Client: How does a small helical protein grip a surface of greasy side chains and exposed backbone, with charges around its rim? My target is a bacterial inorganic diphosphatase.

The target sequence is: MKSKTTSTPRKAPQNSSTLDVIIETPKGSRNKLKYEPENRKFKLSKIMPEGMMFPYDFGFVPSTKAEDGDPLDVLVLTDAPLFPGCLVECRLIGAIEAEQTQEGRTNRNDRLIAVAGPSLLYSEIENLQELNPQVLKQIEAFFVNYQGARGVEVEILGHSGPQKAHQLVNKASHKKEAA

The starting minibinder, 73 residues long, is: GLRAEIERLLQMARDHFIRDLGMSRALADQIVEQHRRYFMGLIANGREAEAQHAADMNQKALEATIRYFRAQQ

Predicted structure:
């Protein structure tokens, strides 16, 4: 264990860009769970095709609304699957920029990627480009294959860093905290 | 021990799923069993430190979530 125990901590105290995420579907699940805010209930939304499961925890950012009316989705890198409903403080590390085509209509649909705050495995990751490239490719393949099985074509356009990912969150926040 | 700690954690999660998150008993039991298999799989493969870490992460997150939910009252 080598560490810089005497100097300024590596970015965590100087980086105030954290984000609360509510986990819906844990890593490894074939059951896609969805939170219904009006009922305050979790329900089974879909069952993944055989041989397909979420590669990491999947959840949403409370108090946001994407163009489809649902809160913004986030894939959360964490050391272990978390229980559905857990509120977890995360760090955004970026977004996978993508377009989705369904029934002849193409819309931008960027996928937010974050690290759970208590993660040990990912504690040093601050940007998507710091991930093992094979892990990133596997995440992209998951989204392409999952949506493809639903008849939705996904095209990966590129990647963006944490600053742009935060801009996406800010745009989706309809209720800035004036109160 | 670790196994007993995990079972207590799973029971607390189950109660939260049903009582606070409105899950059916069947869905809650399915989710709990999936997590049990995860934890016990690590232990069976001699990876107790990883199982402990996973349990700690989940317990901390669950406790925070229960506090958050109650604060919304």
């Amino acid at each position: 264990m080598k560490s810089k125990t005497t100097s300024t901590p590596r970015k965590a105290p100087q980086n105030s860009s954290t984000l609360d995420v509510i986990i819906e579907t844990p890593k490894g699940s074939r059951n896609k769970l969805k939170y219904e805010p009006e009922n305050r209930k979790f329900k089974l939304s879909k069952i993944m095709p055989e041989g397909m499961m979420f590669p990491y925890d999947f959840g949403f950012v409370p108090s946001t609304k994407a163009e489809d009316g649902d809160p913004l989705d986030v894939l959360v890198l964490t050391d272990a699957p978390l229980f559905p409903g857990c509120l977890v403080e995360c760090r955004l590390i970026g977004a996978i920029e993508a377009e989705q085509t369904q029934e002849g209509r193409t819309n931008r649909n960027d996928r937010l990627i974050a690290v759970a705050g208590p993660s040990l495995l990912y504690s040093e990751i601050e940007n998507l480009q710091e991930l093992n490239p094979q892990v990133l490719k596997q995440i992209e393949a998951f989204f392409v294959n999952y949506q493809g099985a639903r008849g939705v074509e996904v095209e990966i356009l590129g990647h963006s860093g944490p600053q742009k990912a935060h801009q996406l969150v800010n745009k989706a926040s309809h209720k800035k905290e004036a109160a | 021990g670790l196994r007993a700690e995990i079972e207590r954690l799973l029971q607390m999660a189950r109660d939260h799923f049903i009582r606070d998150l409105g899950m059916s008993r069947a869905l809650a039991d399915q989710i709990v069993e999936q997590h049990r298999r995860y934890f016990m799989g690590l232990i069976a493969n001699g990876r107790e430190a990883e199982a402990q870490h996973a349990a700690d992460m989940n317990q901390k997150a669950l406790e925070a979530t229960i506090r958050y939910f109650r604060a919304q009252q």

Consultant: It has to shelter the nonpolar groups without stranding the polar ones. In the starting model, three binder helices gather around the target loop bearing Phe83 and Pro84 and extend onto nearby strands. All structures and binding effects here are computed, so they may be mistaken. Each round mutates the binder and compares it with the reference, the best design so far.

Client: What does Phe17Met + Gln72His do?

Consultant: The calculation disfavors it. Binder Phe17 in helix 1 lies against target Phe83 and Pro84, whereas methionine keeps only Pro84, and binder Leu62 also loses Phe83. His72 merely grazes target Arg40, as the glutamine does. Thinner cover over the target's aromatic ring is the likely cost.

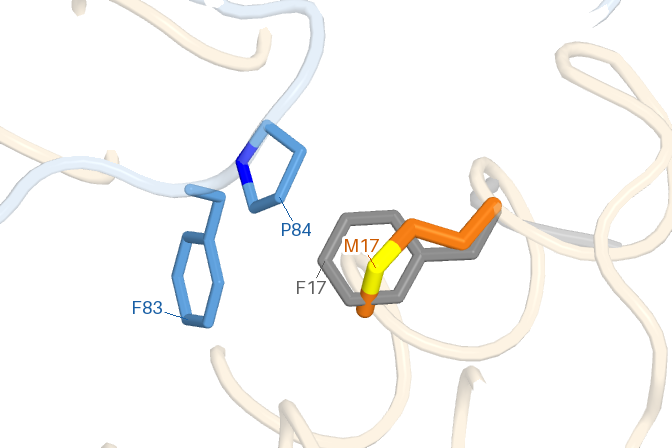
Phe17Met beside target Phe83 and Pro84, with the old side chain gray, the new one orange and the target's residues blue. Throughout, dashed lines are the polar contacts of just the one model drawn; the text goes by what most predictions agree on, which may be fewer bonds.

Client: And Ala13Leu + Leu21Met?

Consultant: That ranks lower. Met21 keeps the backbone hydrogen bond and packing with target Phe42, and adds Pro84. Leu13 still meets target Phe83, but binder Leu9 and Leu10 lose that ring while Ala61 and Thr65 pick it up. The larger residue at 13 may be rearranging the pocket.

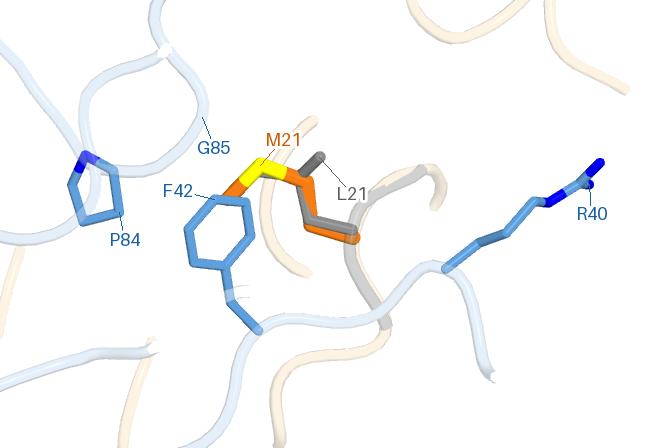
Leu21Met near target Arg40, Phe42, Pro84 and Gly85.

Client: How about Gln34Glu + His53Thr?

Consultant: It scores below the reference. Glu34 in helix 2 gains a hydrogen bond to target Asn31. However, His53 in helix 3 hydrogen-bonds to target Asp79 and rests on Leu120, and the shorter threonine only brushes Leu120. The new bond apparently fails to repay that loss.

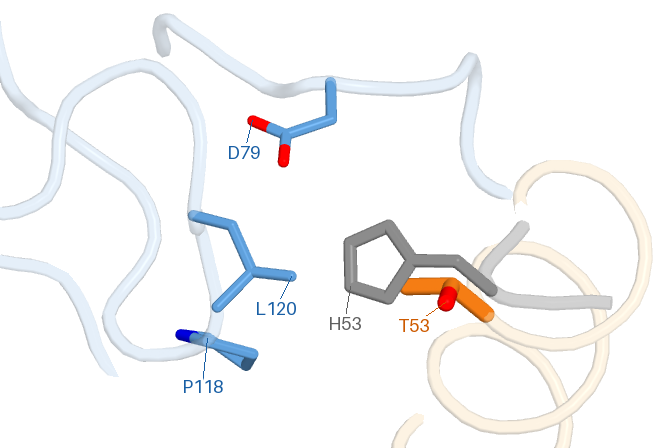
His53Thr with target Asp79, Pro118 and Leu120.

Client: What comes of Leu21Ala + Tyr38Lys?

Consultant: The pair is predicted to destabilize the complex. Ala21 retains both kinds of contact with target Phe42, though with less nonpolar surface to offer. Binder Tyr38 covers target Ala80 and Pro81; lysine gives up Ala80 and bonds to the backbone of target Lys27. Either loss of packing could be responsible.

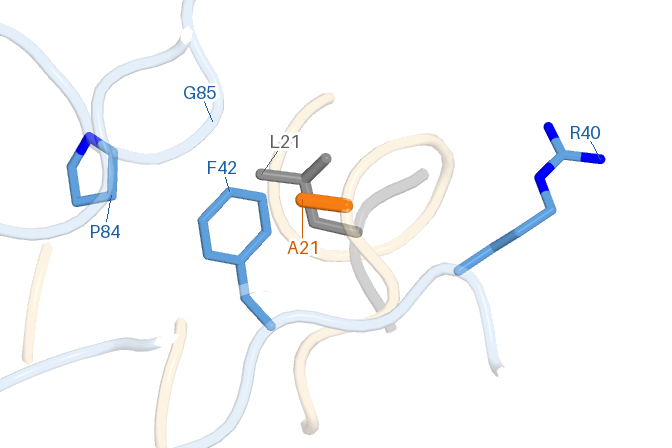
Leu21Ala near target Arg40, Phe42, Pro84 and Gly85.

Client: Next is Leu9Ile + Leu62Ile.

Consultant: It is far inferior by the score. Both positions, in helices 1 and 3, touch target Phe83 before and after, so the contacts offer no explanation. Isoleucine branches closer to the backbone and suits helices less well, which might matter at either position.

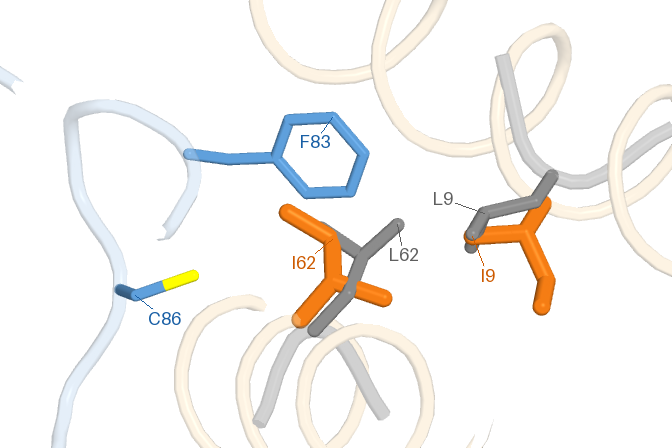
Leu62Ile and Leu9Ile with target Phe83 and Cys86.

Client: Where does Leu21Ile + Tyr68Phe land?

Consultant: Far below the reference. Ile21 keeps the hydrogen bond and packing with target Phe42, and Phe68 in helix 3 stays on target Leu87. With the partners unchanged, I cannot tell whether the new branching or the missing hydroxyl is to blame.

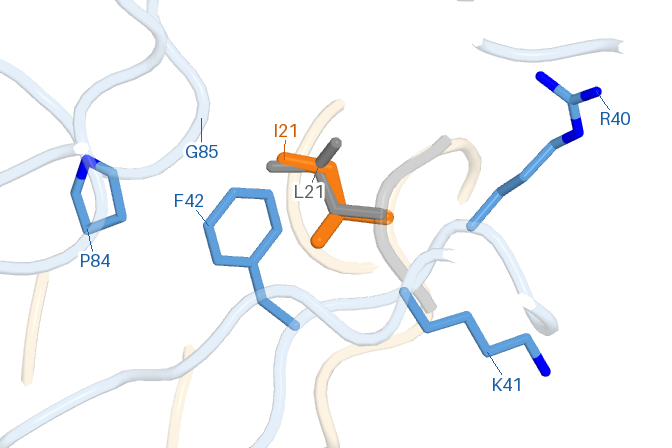
Leu21Ile among target Arg40, Lys41, Phe42, Pro84 and Gly85.

Client: What about Ala13Ile + Gln72Tyr?

Consultant: It ranks lower. Tyr72, near the binder's end, turns a glancing touch on target Arg40 into real packing. Yet with Ile13 against target Phe83, binder Leu9 and Leu10 lose the ring again, and binder His35 loses target Pro26. Leu13 comes with the same losses, which suggests crowding.

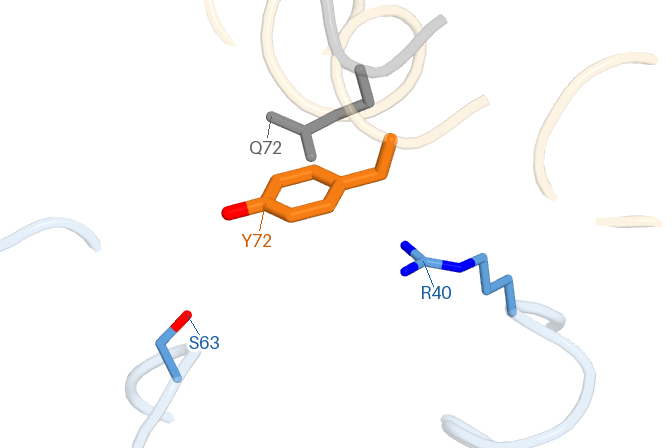
Gln72Tyr near target Arg40 and Ser63.

Client: And Leu27Ala + Gln30Asn, both in helix 2?

Consultant: The calculation strongly disfavors them. Binder Leu27 leans on target Leu33, and alanine is too short to hold any lasting contact. Position 30 only skims target Asn31 either way, so the lost leucine pairing is the more plausible cause.

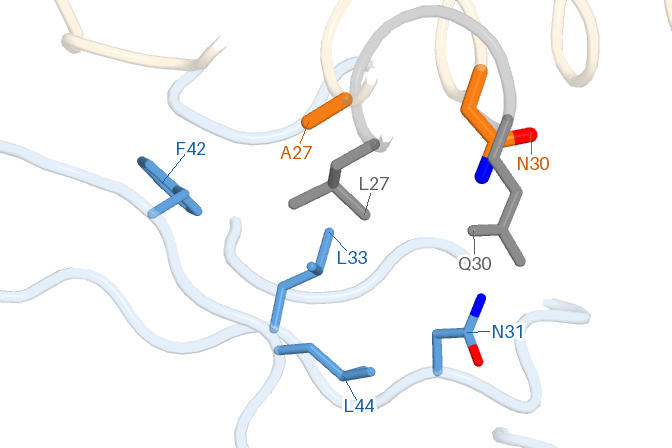
Leu27Ala and Gln30Asn with target Asn31, Leu33, Phe42 and Leu44.

Client: What happens with Gln11Glu + His16Phe in helix 1?

Consultant: This scores above the reference and replaces it, so both mutations carry forward. Neither original residue holds steadily to the target, nor does Glu11. Phe16, though, settles on target Gly85, while binder Leu21 gains Gly85 and Leu62 gains Cys86. Glycine leaves its backbone open to a flat ring, making Phe16 the likelier contributor, although it is not tested alone.

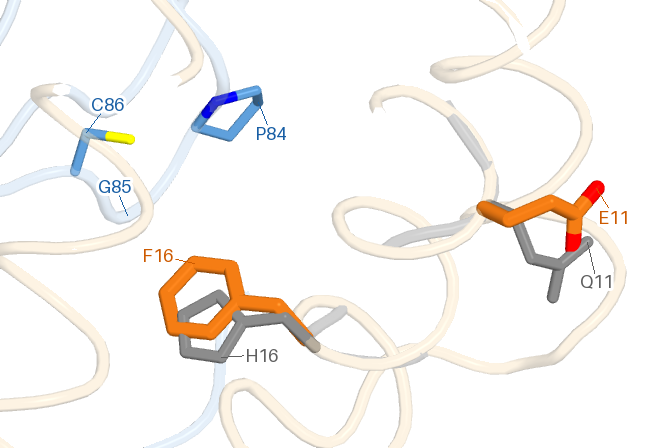
His16Phe and Gln11Glu with target Pro84, Gly85 and Cys86.

Client: From there, how does Leu21Phe + Leu27Ala fare?

Consultant: It ranks much lower. Phe21 reaches target Tyr35 but forfeits the backbone hydrogen bond to Phe42, and binder Phe16 comes off Gly85. Ala27 again abandons target Leu33. The ring may be too bulky for its place, but the truncation at 27 could account for much of the drop.

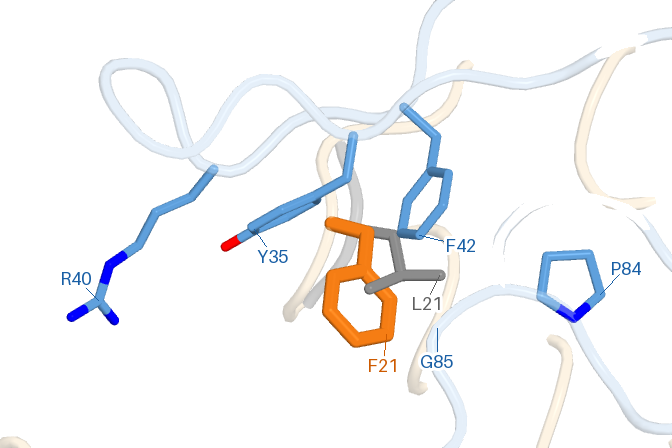
Leu21Phe among target Tyr35, Arg40, Phe42, Pro84 and Gly85.

Client: Then Phe16Tyr + Ile31Glu?

Consultant: The score is about level, and the reference stays. Tyr16 remains on target Gly85 and adds a hydrogen bond to its backbone. Glu31 in helix 2 touches target Leu33 and Pro84 just as isoleucine does, presumably through its methylene groups. Both may be tolerated, or the new bond may offset a charge beside nonpolar residues.

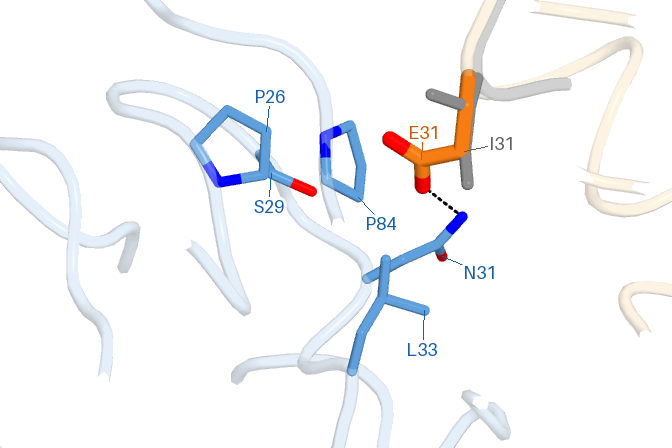
Ile31Glu with target Pro26, Ser29, Asn31, Leu33 and Pro84.

Client: What is the result for Leu10Asp + Phe17Ala?

Consultant: It is predicted to destabilize the complex greatly. Asp10 scarcely reaches target Phe83, where leucine fits against it, and Ala17 lets go of both Phe83 and Pro84. Binder Phe16 and Leu21 lose target Gly85 too. Hydrogen bonds appear elsewhere, but seem a poor substitute for the pocket's nonpolar wall.

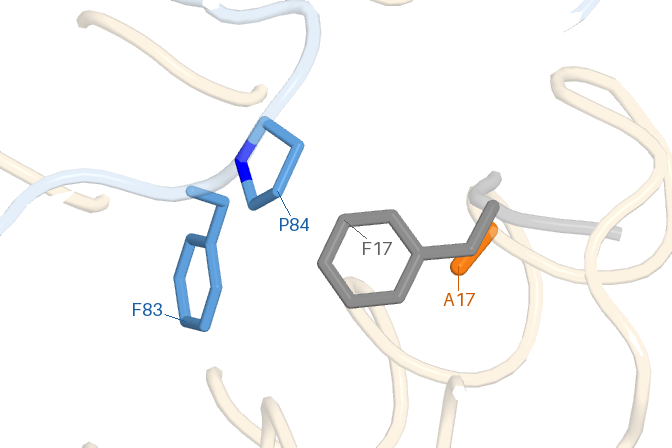
Phe17Ala beside target Phe83 and Pro84.

Client: And Leu10Phe + Ile31Leu?

Consultant: That falls far below the reference. Phe10 still touches target Phe83, and Leu31 still touches Leu33 and Pro84. Elsewhere, binder Leu62 loses target Phe83 and Cys86, and Leu21 loses Gly85. A bulkier residue at 10 may distort the pocket, though the two mutations cannot be separated.

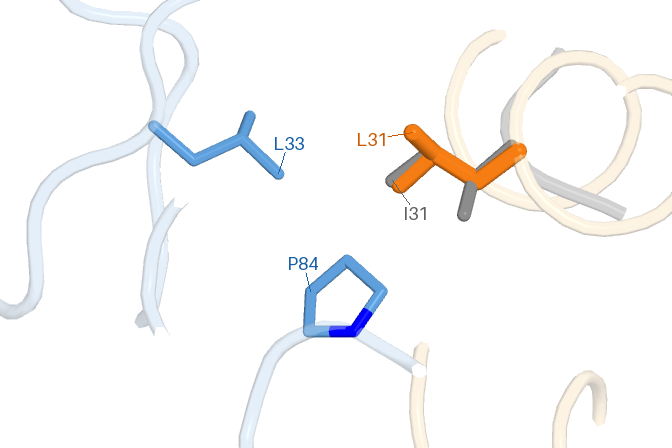
Ile31Leu against target Leu33 and Pro84.

Client: How about Thr65Gly + Gln72Asn in helix 3?

Consultant: The calculation favors it, and both mutations enter the new reference. Binder Thr65 sits on target Cys86 and bonds to the Leu87 backbone; glycine barely meets either. In exchange, binder Ala61 forms a backbone-to-backbone hydrogen bond with Leu87, and Ala64 packs against that residue. Asn72 only brushes target Arg40. I infer that removing the side chain at 65 lets the helix approach more closely, outweighing glycine's usual cost in a helix.

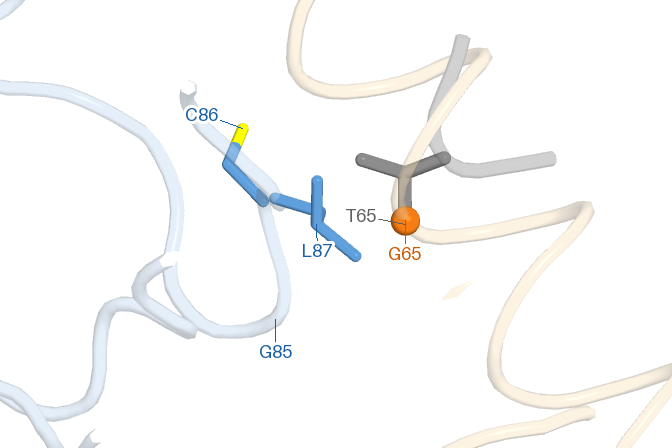
Thr65Gly facing target Gly85, Cys86 and Leu87.

Client: What does Ala13Val + Phe16Trp give?

Consultant: It ranks about the same, leaving the reference in place. Trp16 covers target Gly85 as phenylalanine does. Val13 meets target Phe83 without dislodging binder Leu9 or Leu10, although Leu62 loses Phe83 and Cys86. Binder His35 and Tyr38 gain hydrogen bonds to the target backbone, so gains and losses may cancel.

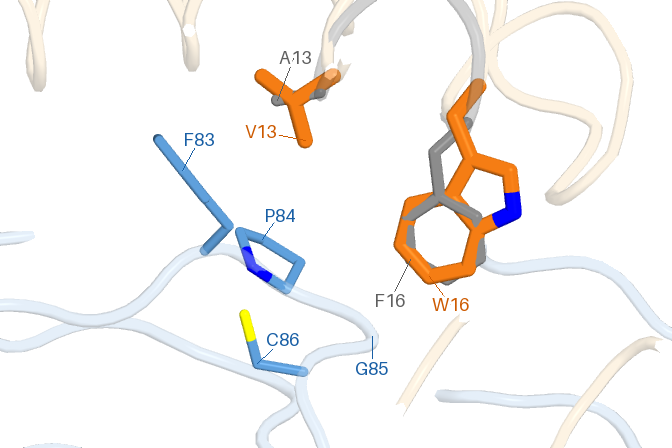
Phe16Trp and Ala13Val with target Phe83, Pro84, Gly85 and Cys86.

Client: And Ala13Met + Phe69Asp?

Consultant: The pair is inferior by the score. In the reference, binder Phe69 in helix 3 nestles among target Ile22, Tyr35, Phe42 and Gly85, with a backbone hydrogen bond to Arg40. Aspartate keeps only a faint touch on Arg40. Met13 contacts target Phe83, but binder Leu9 and Leu10 lose it once more. The vacated patch and the crowded pocket could both contribute.

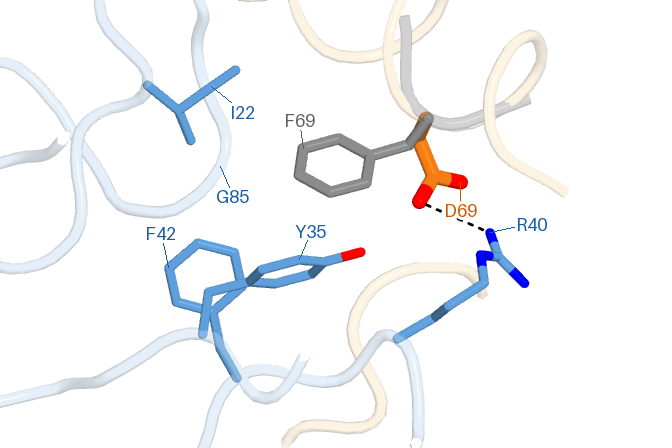
Phe69Asp with target Ile22, Tyr35, Arg40, Phe42 and Gly85.

Client: What about Tyr38Glu + Leu62Gln?

Consultant: The ranking is essentially unchanged, so neither is kept. Glu38 holds target Pro81 but not Ala80, and Gln62 holds target Phe83 but not Cys86. Binder His53 leaves target Asp79 and bonds to the Pro118 backbone, while binder Phe39 joins the packing on Phe83. Those adjustments may compensate for the more polar side chains.

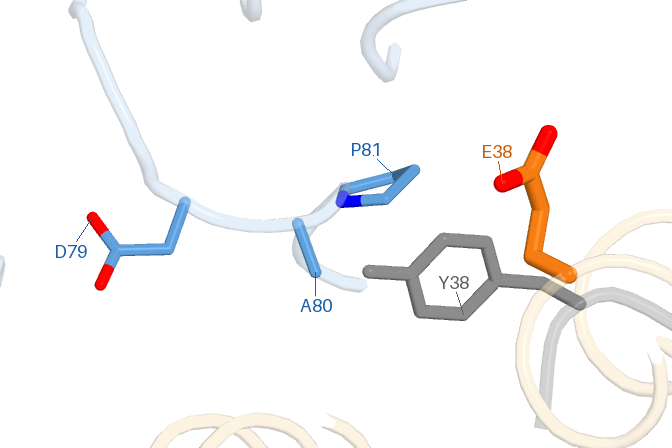
Tyr38Glu near target Asp79, Ala80 and Pro81.

Client: Which design is best overall?

Consultant: The one with Gln11Glu + His16Phe + Thr65Gly + Gln72Asn. It ranks far higher than the start and its interface is confidently modelled, though whether it really binds is unknown.

Its sequence is: GLRAEIERLLEMARDFFIRDLGMSRALADQIVEQHRRYFMGLIANGREAEAQHAADMNQKALEAGIRYFRANQ

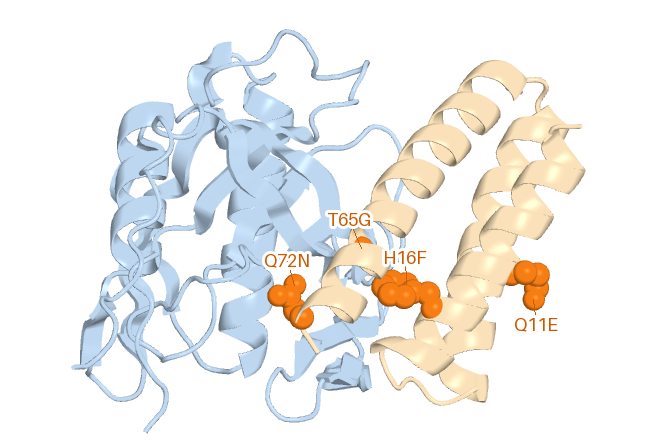
The whole final complex, with the target pale blue, the binder pale orange and side chains that differ from the start as orange spheres.

Client: So what does this target want from a binder?

Consultant: The predictions favor a snug, mostly nonpolar pocket for target Phe83, built from binder Leu9, Leu10, Ala13, Phe17, His35 and Leu62, with Asn58 bonding to the loop's backbone. Position 13 is best kept small: valine appears tolerated, but leucine, isoleucine and methionine each come with a disturbed pocket.

Around that center, they favor an aromatic ring at binder 16 over target Gly85, and glycine at 65, where helix 3 passes target Cys86 and Leu87. They also favor keeping binder Leu21 on target Phe42, Leu27 on Leu33, Tyr68 on Leu87, Phe69 in the patch by Ile22 and Tyr35, and His53 within reach of Asp79 and Leu120. Binder positions 31, 38 and 62 can accept certain polar residues.

Because the mutations come in pairs, each single assignment is an inference. The broad pattern is to avoid shortening the nonpolar anchors, overfilling the pocket around target Phe83, or assuming that a swap between leucine and isoleucine is harmless. Extra hydrogen bonds at the rim seldom appear to make up for lost packing.